# Design review: a nanobody against an actinomycete endoribonuclease L-PSP

The starting design is a 119-residue nanobody set against helices and neighbouring loops of its target, endoribonuclease L-PSP from Actinomycetes. All structures and binding effects here are computed, not measured.

Target: MPRQIITTPNAPSSPLFSQAVRAGSQVFVSGTTGLVPSTGRMAGDDIGAQTRQALASCEAILEEAGATLDDVVEVGVLLADPADFAGMNEEYARWFPSDPPARYAAKLGAEVPGLLVSIRMTAYAPDHDA

Starting nanobody: QVQLVESGGGLVQAGGSLRLSCAASGSTISNNYMGWYRQAPGKQRELVAAIPSPRRIAYADSVKGRFTISRDNAKNTVYLQMNSLKPGDTAVYYCNLVVYDKKGTSEYWGQGTQVTVSS

Co-folded model of the target and the binder:
């Protein structure tokens, strides 16, 4: 079963990993930060702005893979500072107001100046959507 | 500064329709979170419908298929079309705007508009 590499200019990119990989009906979205793809800068200094941008970038990656946020079955959230958990949840709830996916939240092990949050996702999008 | 003014509420018979409007001033609604919430007496404020991003619309299960949220960026206004209204839809309806800028994230609420659905 060949895997498909997903690439879009509408999300942050890195030479070290794909934005997402689609394997059949499953889409695996890499940990995605609040970098604004058009500027290369973090969306803001607060957890709300970075969470919003990370989720918007995940949405753009999913769209390129033929999926949507409604297809997401699992989300992983990594936080640089555990004190940002409540602020992250406030923004997150605006994007998943009903029937939210399974989720974990954990502390980000890497220290990257200015980075507050990284969000990864797994989506299930049957072949008729691909 | 930032103000949200709801309109279009009123008294309507069950099965009827209403269209709520929320005009924003002092900030644009483009690329920001817009939502409609409602609060019935003695209950917590609950989400009705939202536009979290340009490509996403979310509805509470109780209103899916009956209510439609939309926006007109040129008029800086968000709408809630409410069809097939039920007495359980009786509530004060509030418009919500969340603005994301370099100074931080700010949340704004309108004054509310009463919707009353008679049996």
């Amino acid at each position: 079963m060949p895997r498909q590499i997903i690439t879009t200019p509408n999300a942050p990119s890195s030479p070290l990993f794909s934005q997402a990989v689609r394997a059949g009906s499953q889409v695996f979205v890499s940990g995605t930060t609040g970098l604004v793809p058009s500027t290369g800068r973090m969306a803001g200094d607060d957890i709300g702005a970075q969470t919003r941008q990370a989720l918007a970038s995940c949405e753009a990656i999913l769209e390129e893979a033929g999926a949507t946020l409604d297809d997401v079955v699992e989300v992983g959230v990594l936080l640089a500072d555990p004190a940002d958990f409540a602020g992250m949840n406030e923004e997150y709830a605006r994007w998943f107001p009903s029937d939210p996916p399974a989720r974990y939240a954990a502390k980000l092990g890497a220290e990257v100046p200015g980075l507050l949050v990284s969000i990864r996702m797994t989506a299930y999008a049957p072949d008729h959507d691909a | 500064q930032v103000q949200l003014v709801e309109s279009g509420g009123g008294l309507v018979q069950a099965g009827g329709s209403l269209r709520l409007s929320c005009a924003a001033s002092g900030s644009t609604i483009s690329n920001n979170y817009m939502g409609w919430y409602r609060q019935a007496p003695g209950k917590q404020r609950e989400l009705v419908a939202a536009i979290p991003s340009p490509r996403r619309i979310a509805y509470a299960d109780s209103v899916k298929g009956r209510f439609t949220i939309s926006r007109d960026n040129a008029k800086n206004t968000v709408y809630l079309q409410m069809n097939s209204l039920k007495p359980g839809d009786t509530a004060v309806y509030y418009c919500n705007l969340v603005v994301y800028d370099k100074k931080g994230t700010s949340e704004y609420w309108g004054q509310g508009t009463q919707v009353t659905v008679s049996s």

Numbering runs sequentially along each chain, not by an antibody scheme. CDR2 meets the target's acidic Glu59, Glu63 and Asp70, along with Trp95 and Pro97. CDR1 and CDR3 share the target's Arg52 and Arg94, and CDR3 also reaches its Asp46 and Glu91. Each step makes swaps in the incumbent, the best nanobody so far, and is compared with it.

## CDR2 and the acidic patch

The first swap is R55E, at a CDR2 arginine that forms salt bridges with the target's Glu59 and Glu63. It seems to hurt predicted binding badly. No reliable pose emerges, probably because the new carboxylate is repelled by those glutamates.

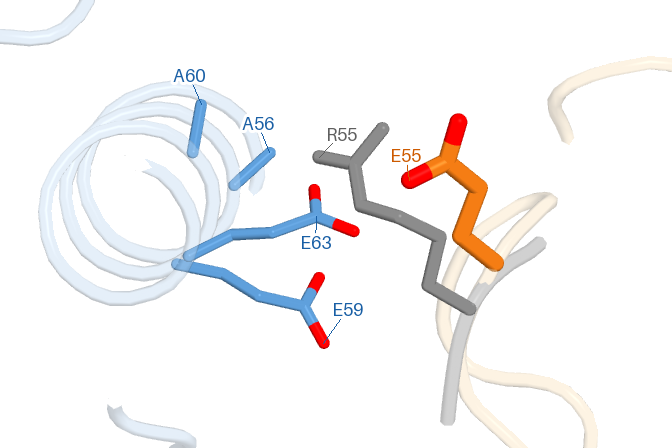
R55E beside target Glu59 and Glu63, with the old side chain gray, the new one orange and target residues blue. The close-ups each come from a single predicted structure, whose polar contacts are dashed; only those that persist from model to model count as bonds in the text.

R56S shortens the neighbouring arginine, which lies against the target's Leu69 and Trp95, pairs with Asp70 and hydrogen-bonds to the Trp95 backbone. With it introduced, predicted affinity falls. The binding mode becomes uncertain; serine is presumably too short to span these partners.

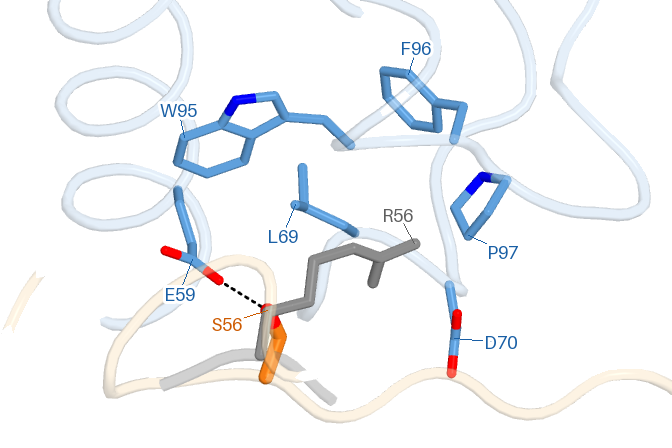
R56S with target Leu69, Asp70 and Trp95.

R56E puts an acid in place of that same arginine, opposite the target's Asp70. Predicted binding trails the incumbent's by far. The complex has no dependable pose, consistent with a salt bridge turned into repulsion.

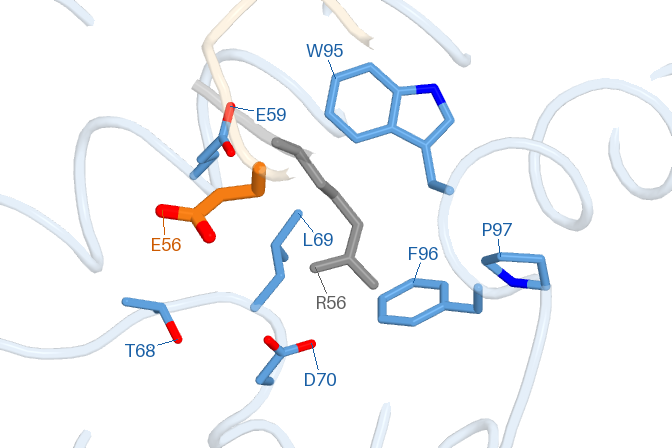
R56E laid onto the earlier design's pose, near target Leu69, Asp70 and Trp95.

R56I offers a hydrophobic side chain where the arginine touches the target's Leu69 and Trp95. The modelled complex seems much more loosely bound. Its arrangement is again unresolved, suggesting that hydrocarbon cannot replace arginine's combination of reach, charge and hydrogen bonding.

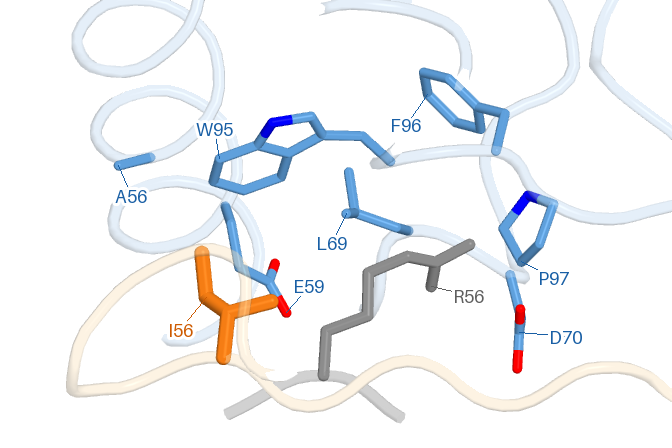
R56I with target Leu69, Asp70 and Trp95.

R55Q removes the charge that pairs with the target's Glu59 and Glu63 but keeps a polar side chain. This seems not to matter for predicted binding. Glutamine only grazes the glutamates, so the salt bridges appear dispensable, perhaps because water competes for these charges.

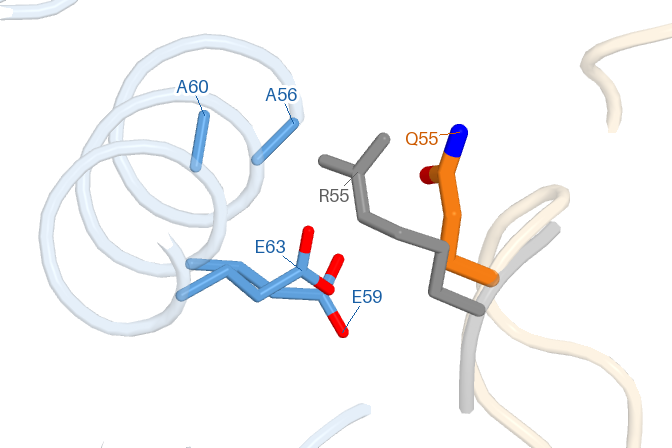
R55Q with target Glu59 and Glu63.

R55K keeps a positive charge facing the same glutamates. Predicted affinity holds steady. Lysine rests against the target's Glu63 and forms a salt bridge with it, with no evident advantage over neutral glutamine. The original arginine stays.

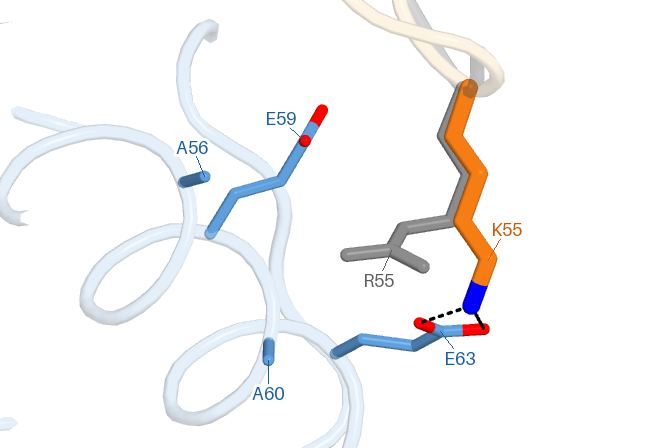
R55K with target Glu59 and Glu63.

## The Pro97 loop

A58F enlarges a CDR2 alanine that sits against the target's Pro97. Predicted binding surpasses the incumbent's, and the swap is carried forward. Phenylalanine covers both Pro97 and Ser98, and aromatic rings generally pack well on proline. That probably outweighs the packing lost between binder Pro52 and target Arg94, and between binder Arg56 and target Trp95.

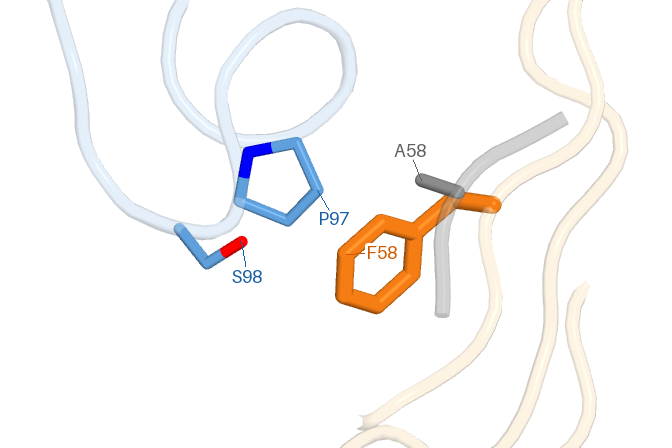
A58F with target Pro97 and Ser98.

## CDR3 around Arg52 and Arg94

V98E and Y100E arrive together in CDR3. Val98 leans on the target's Arg94, while Tyr100 lies against its Gly48, Arg52 and Glu91 and hydrogen-bonds to Glu91. The modelled complex seems far more loosely bound, and no trustworthy pose results. Despite the nearby arginines, lost packing or repulsion from Glu91 may dominate, though neither swap can be blamed individually.

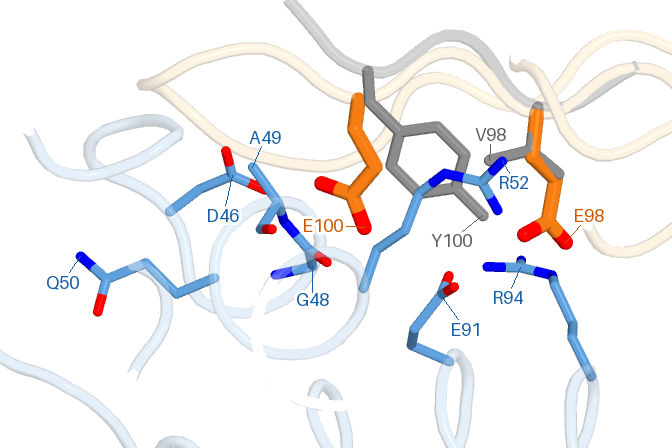
V98E and Y100E laid onto the earlier design's pose, near target Arg52, Glu91 and Arg94.

Y100W alone keeps an aromatic ring where tyrosine meets the target's Gly48, Arg52 and Glu91. It seems to hurt predicted binding severely. The nanobody cannot be placed with confidence, so the site may need tyrosine's size, its hydroxyl, or both.

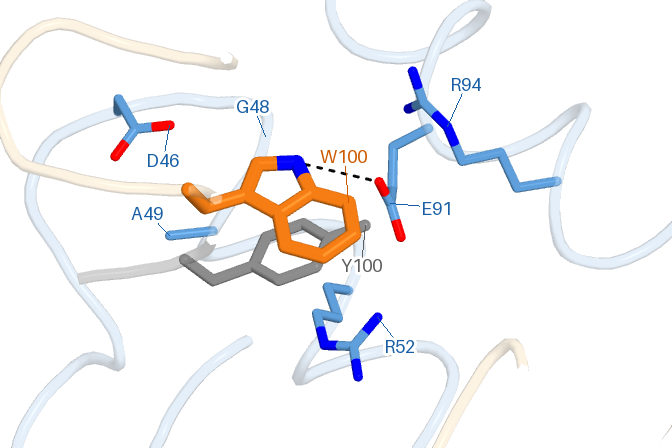
Y100W with target Gly48, Arg52 and Glu91.

E107D shortens a CDR3 acid that pairs with the target's Arg94 while lying near its like-charged Glu90. Predicted affinity holds steady, and the incumbent stays. Aspartate keeps both the attraction and the repulsion, which likely explains the tie.

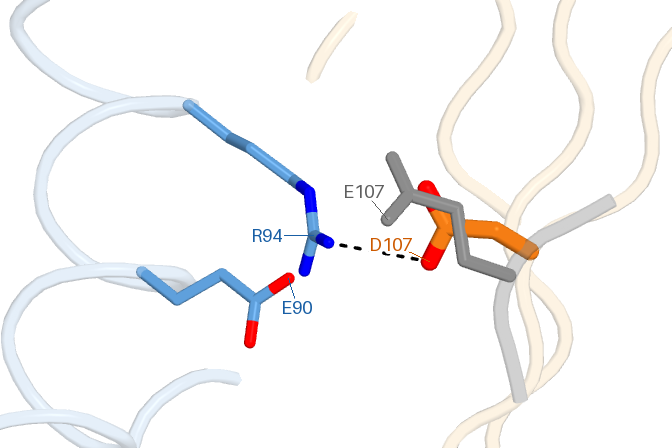
E107D with target Glu90 and Arg94.

## CDR1 and the Glu59 helix

Y33F and R55Y are made together. Tyr33 in CDR1 rests on the target's Arg94, while Arg55 now lies against Glu59 and pairs with Glu63. Predicted binding falls far behind the incumbent's. There is no clear pose to show whether the missing hydroxyl at 33, the ring at 55, or both are responsible.

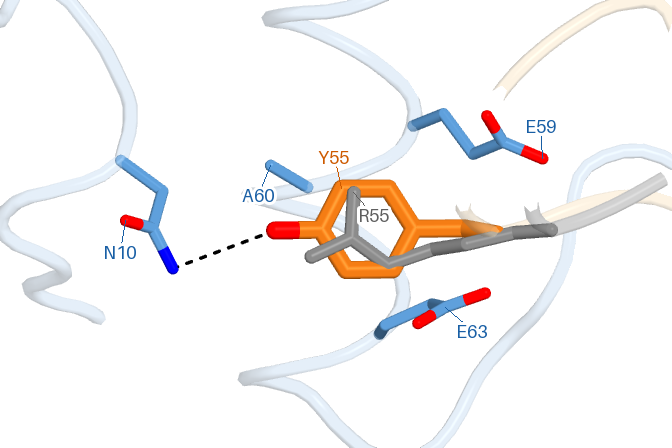
R55Y with target Glu59 and Glu63.

R55G strips away the side chain that meets those glutamates. The modelled complex seems much more loosely bound and has no settled pose. Since glutamine was tolerated, lost charge is an unlikely explanation; glycine may instead make CDR2 too flexible.

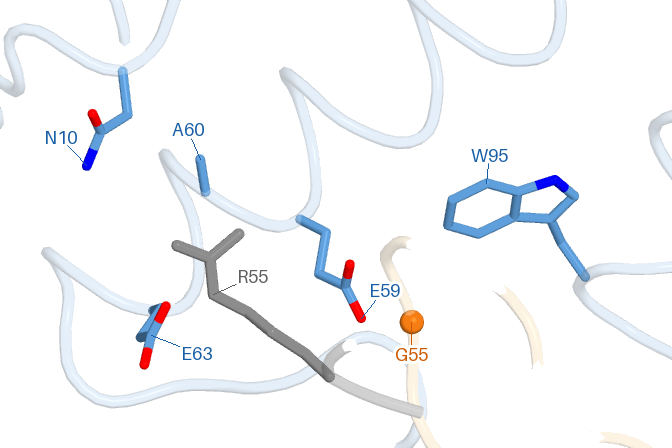
R55G laid onto the earlier design's pose, near target Glu59 and Glu63.

S53M replaces a CDR2 serine that hydrogen-bonds to the target's Glu59 and touches Trp95. It seems to hurt predicted binding greatly. Methionine still meets Trp95 but loses the hydrogen bond, suggesting that this spot suits a small polar group.

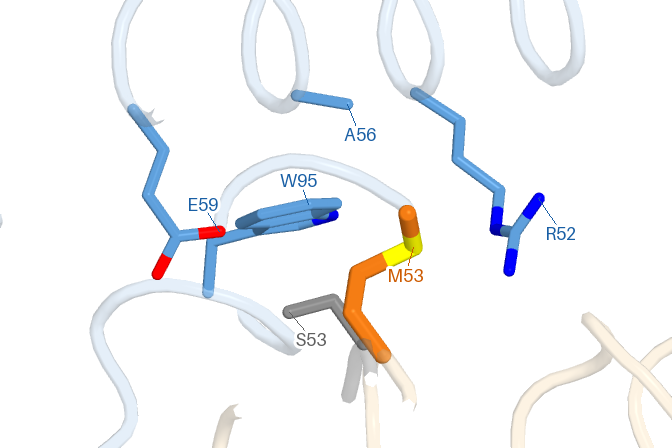
S53M with target Glu59 and Trp95.

## The Asp46 loop

G104E adds a side chain to a CDR3 glycine that just brushes the target's Asp46. Predicted affinity rises, and this becomes the incumbent. Glutamate itself hardly touches Asp46, but binder Lys102 gains a backbone-to-backbone hydrogen bond with target Asp45. The benefit may be indirect, with the loop better organized once glycine is gone.

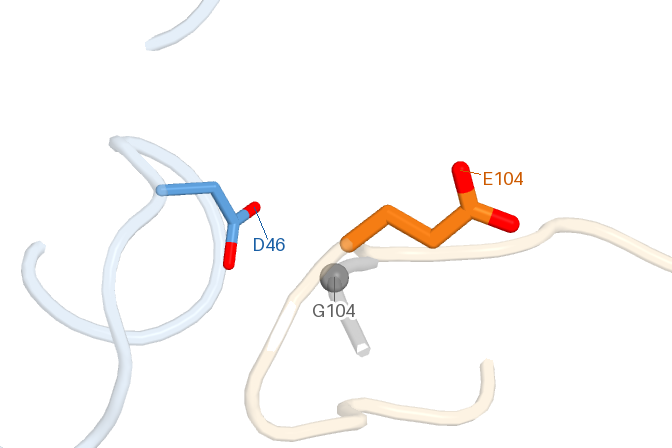
G104E with target Asp46.

E104G and T105S restore that glycine, again at the fringe of the target's Asp46, and trim a threonine that hydrogen-bonds to Asp46 and the Ala49 backbone. Predicted binding trails the incumbent's by a wide margin. Serine makes only glancing contact with Asp46, and binder Lys102 loses its bond to target Asp45, though it also escapes the like charge of target Arg41. The drop exceeds the earlier gain from G104E, hinting that threonine matters too, but T105S is not tested alone.

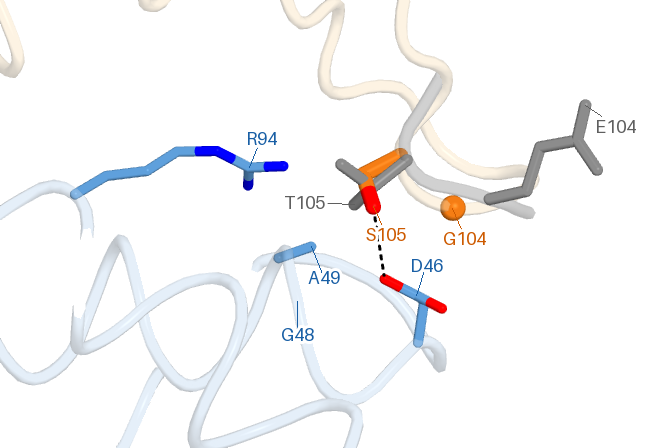
E104G and T105S with target Asp46 and Ala49.

## CDR2 over Trp95

P52I and R55N change CDR2 together. Pro52 has a backbone hydrogen bond to the target's Arg52, and Arg55 contacts its Glu59 and Glu63. The modelled complex seems far more tightly bound, and both swaps are kept. Isoleucine preserves the backbone bond and packs against the target's Arg94, Trp95 and Pro97, while asparagine only skims the glutamates. Binder Arg56 regains its packing on Trp95, and binder Lys102 no longer sits close to target Arg41. Fuller nonpolar packing is a plausible cause, although the swaps' contributions cannot be separated.

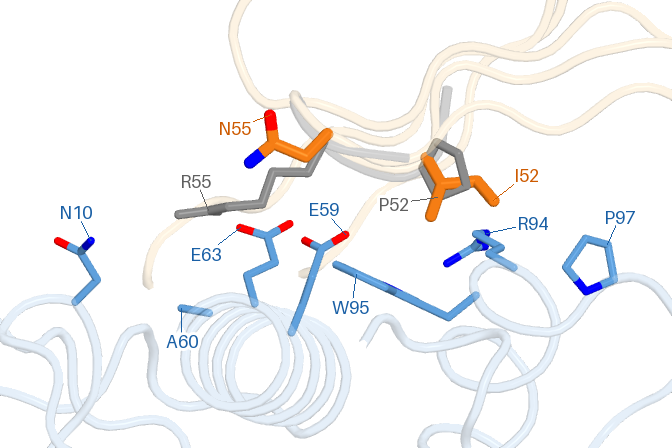
P52I and R55N with target Glu59, Glu63, Arg94, Trp95 and Pro97.

## CDR3 beside Asp46

E104K reverses the charge of the glutamate lying at the edge of the target's Asp46. This seems not to matter for predicted binding, so glutamate stays. Lysine is similarly peripheral, supporting the idea that having a side chain here counts for more than its charge.

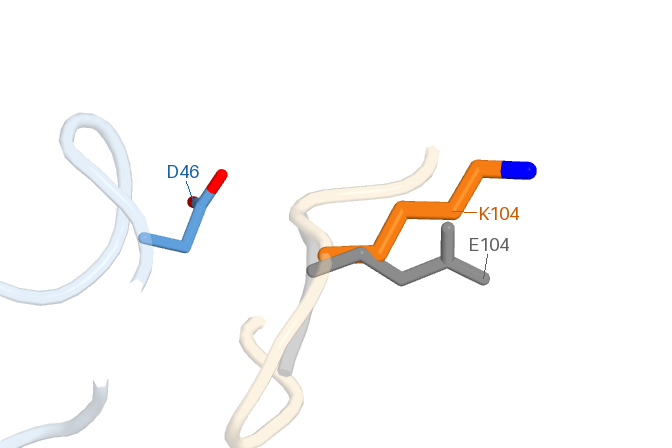
E104K with target Asp46.

## What the target wants

The best design carries P52I, R55N, A58F and G104E. It is predicted to bind far better than the start, with a confidently modelled interface.

Its sequence: QVQLVESGGGLVQAGGSLRLSCAASGSTISNNYMGWYRQAPGKQRELVAAIISPNRIFYADSVKGRFTISRDNAKNTVYLQMNSLKPGDTAVYYCNLVVYDKKETSEYWGQGTQVTVSS

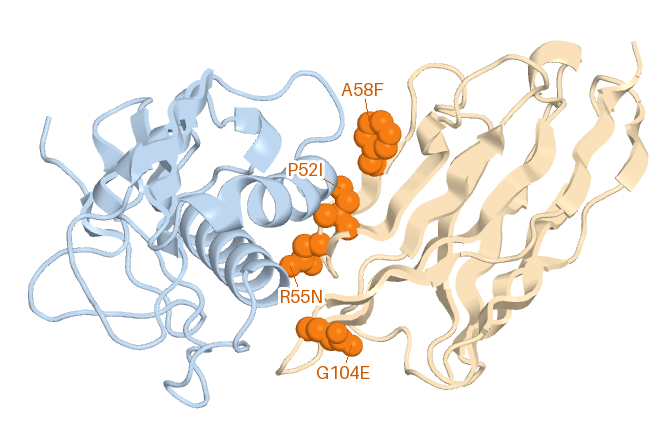
The whole final complex, with the target pale blue, the binder pale orange and side chains that differ from the start as orange spheres.

The predictions favor generous nonpolar cover over the target's Arg94, Trp95, Pro97 and Ser98, supplied by the binder's Phe58 and probably Ile52, alongside Tyr33, Leu47 and Val98. They also favor keeping specific polar partners: binder Arg56 for target Asp70 and the Trp95 backbone, small Ser53 for Glu59, Tyr100 for Glu91, and probably Thr105 for Asp46 and Ala49.

Elsewhere the models allow more freedom. Binder position 55 accepts a basic or neutral polar side chain, 104 takes glutamate or lysine, and 107 takes either acid opposite target Arg94. They argue against acids at 55 or 56, serine or isoleucine at 56, glycine at 55 or 104, and extra bulk at 53 or 100. The pairings V98E with Y100E and Y33F with R55Y are also disfavored.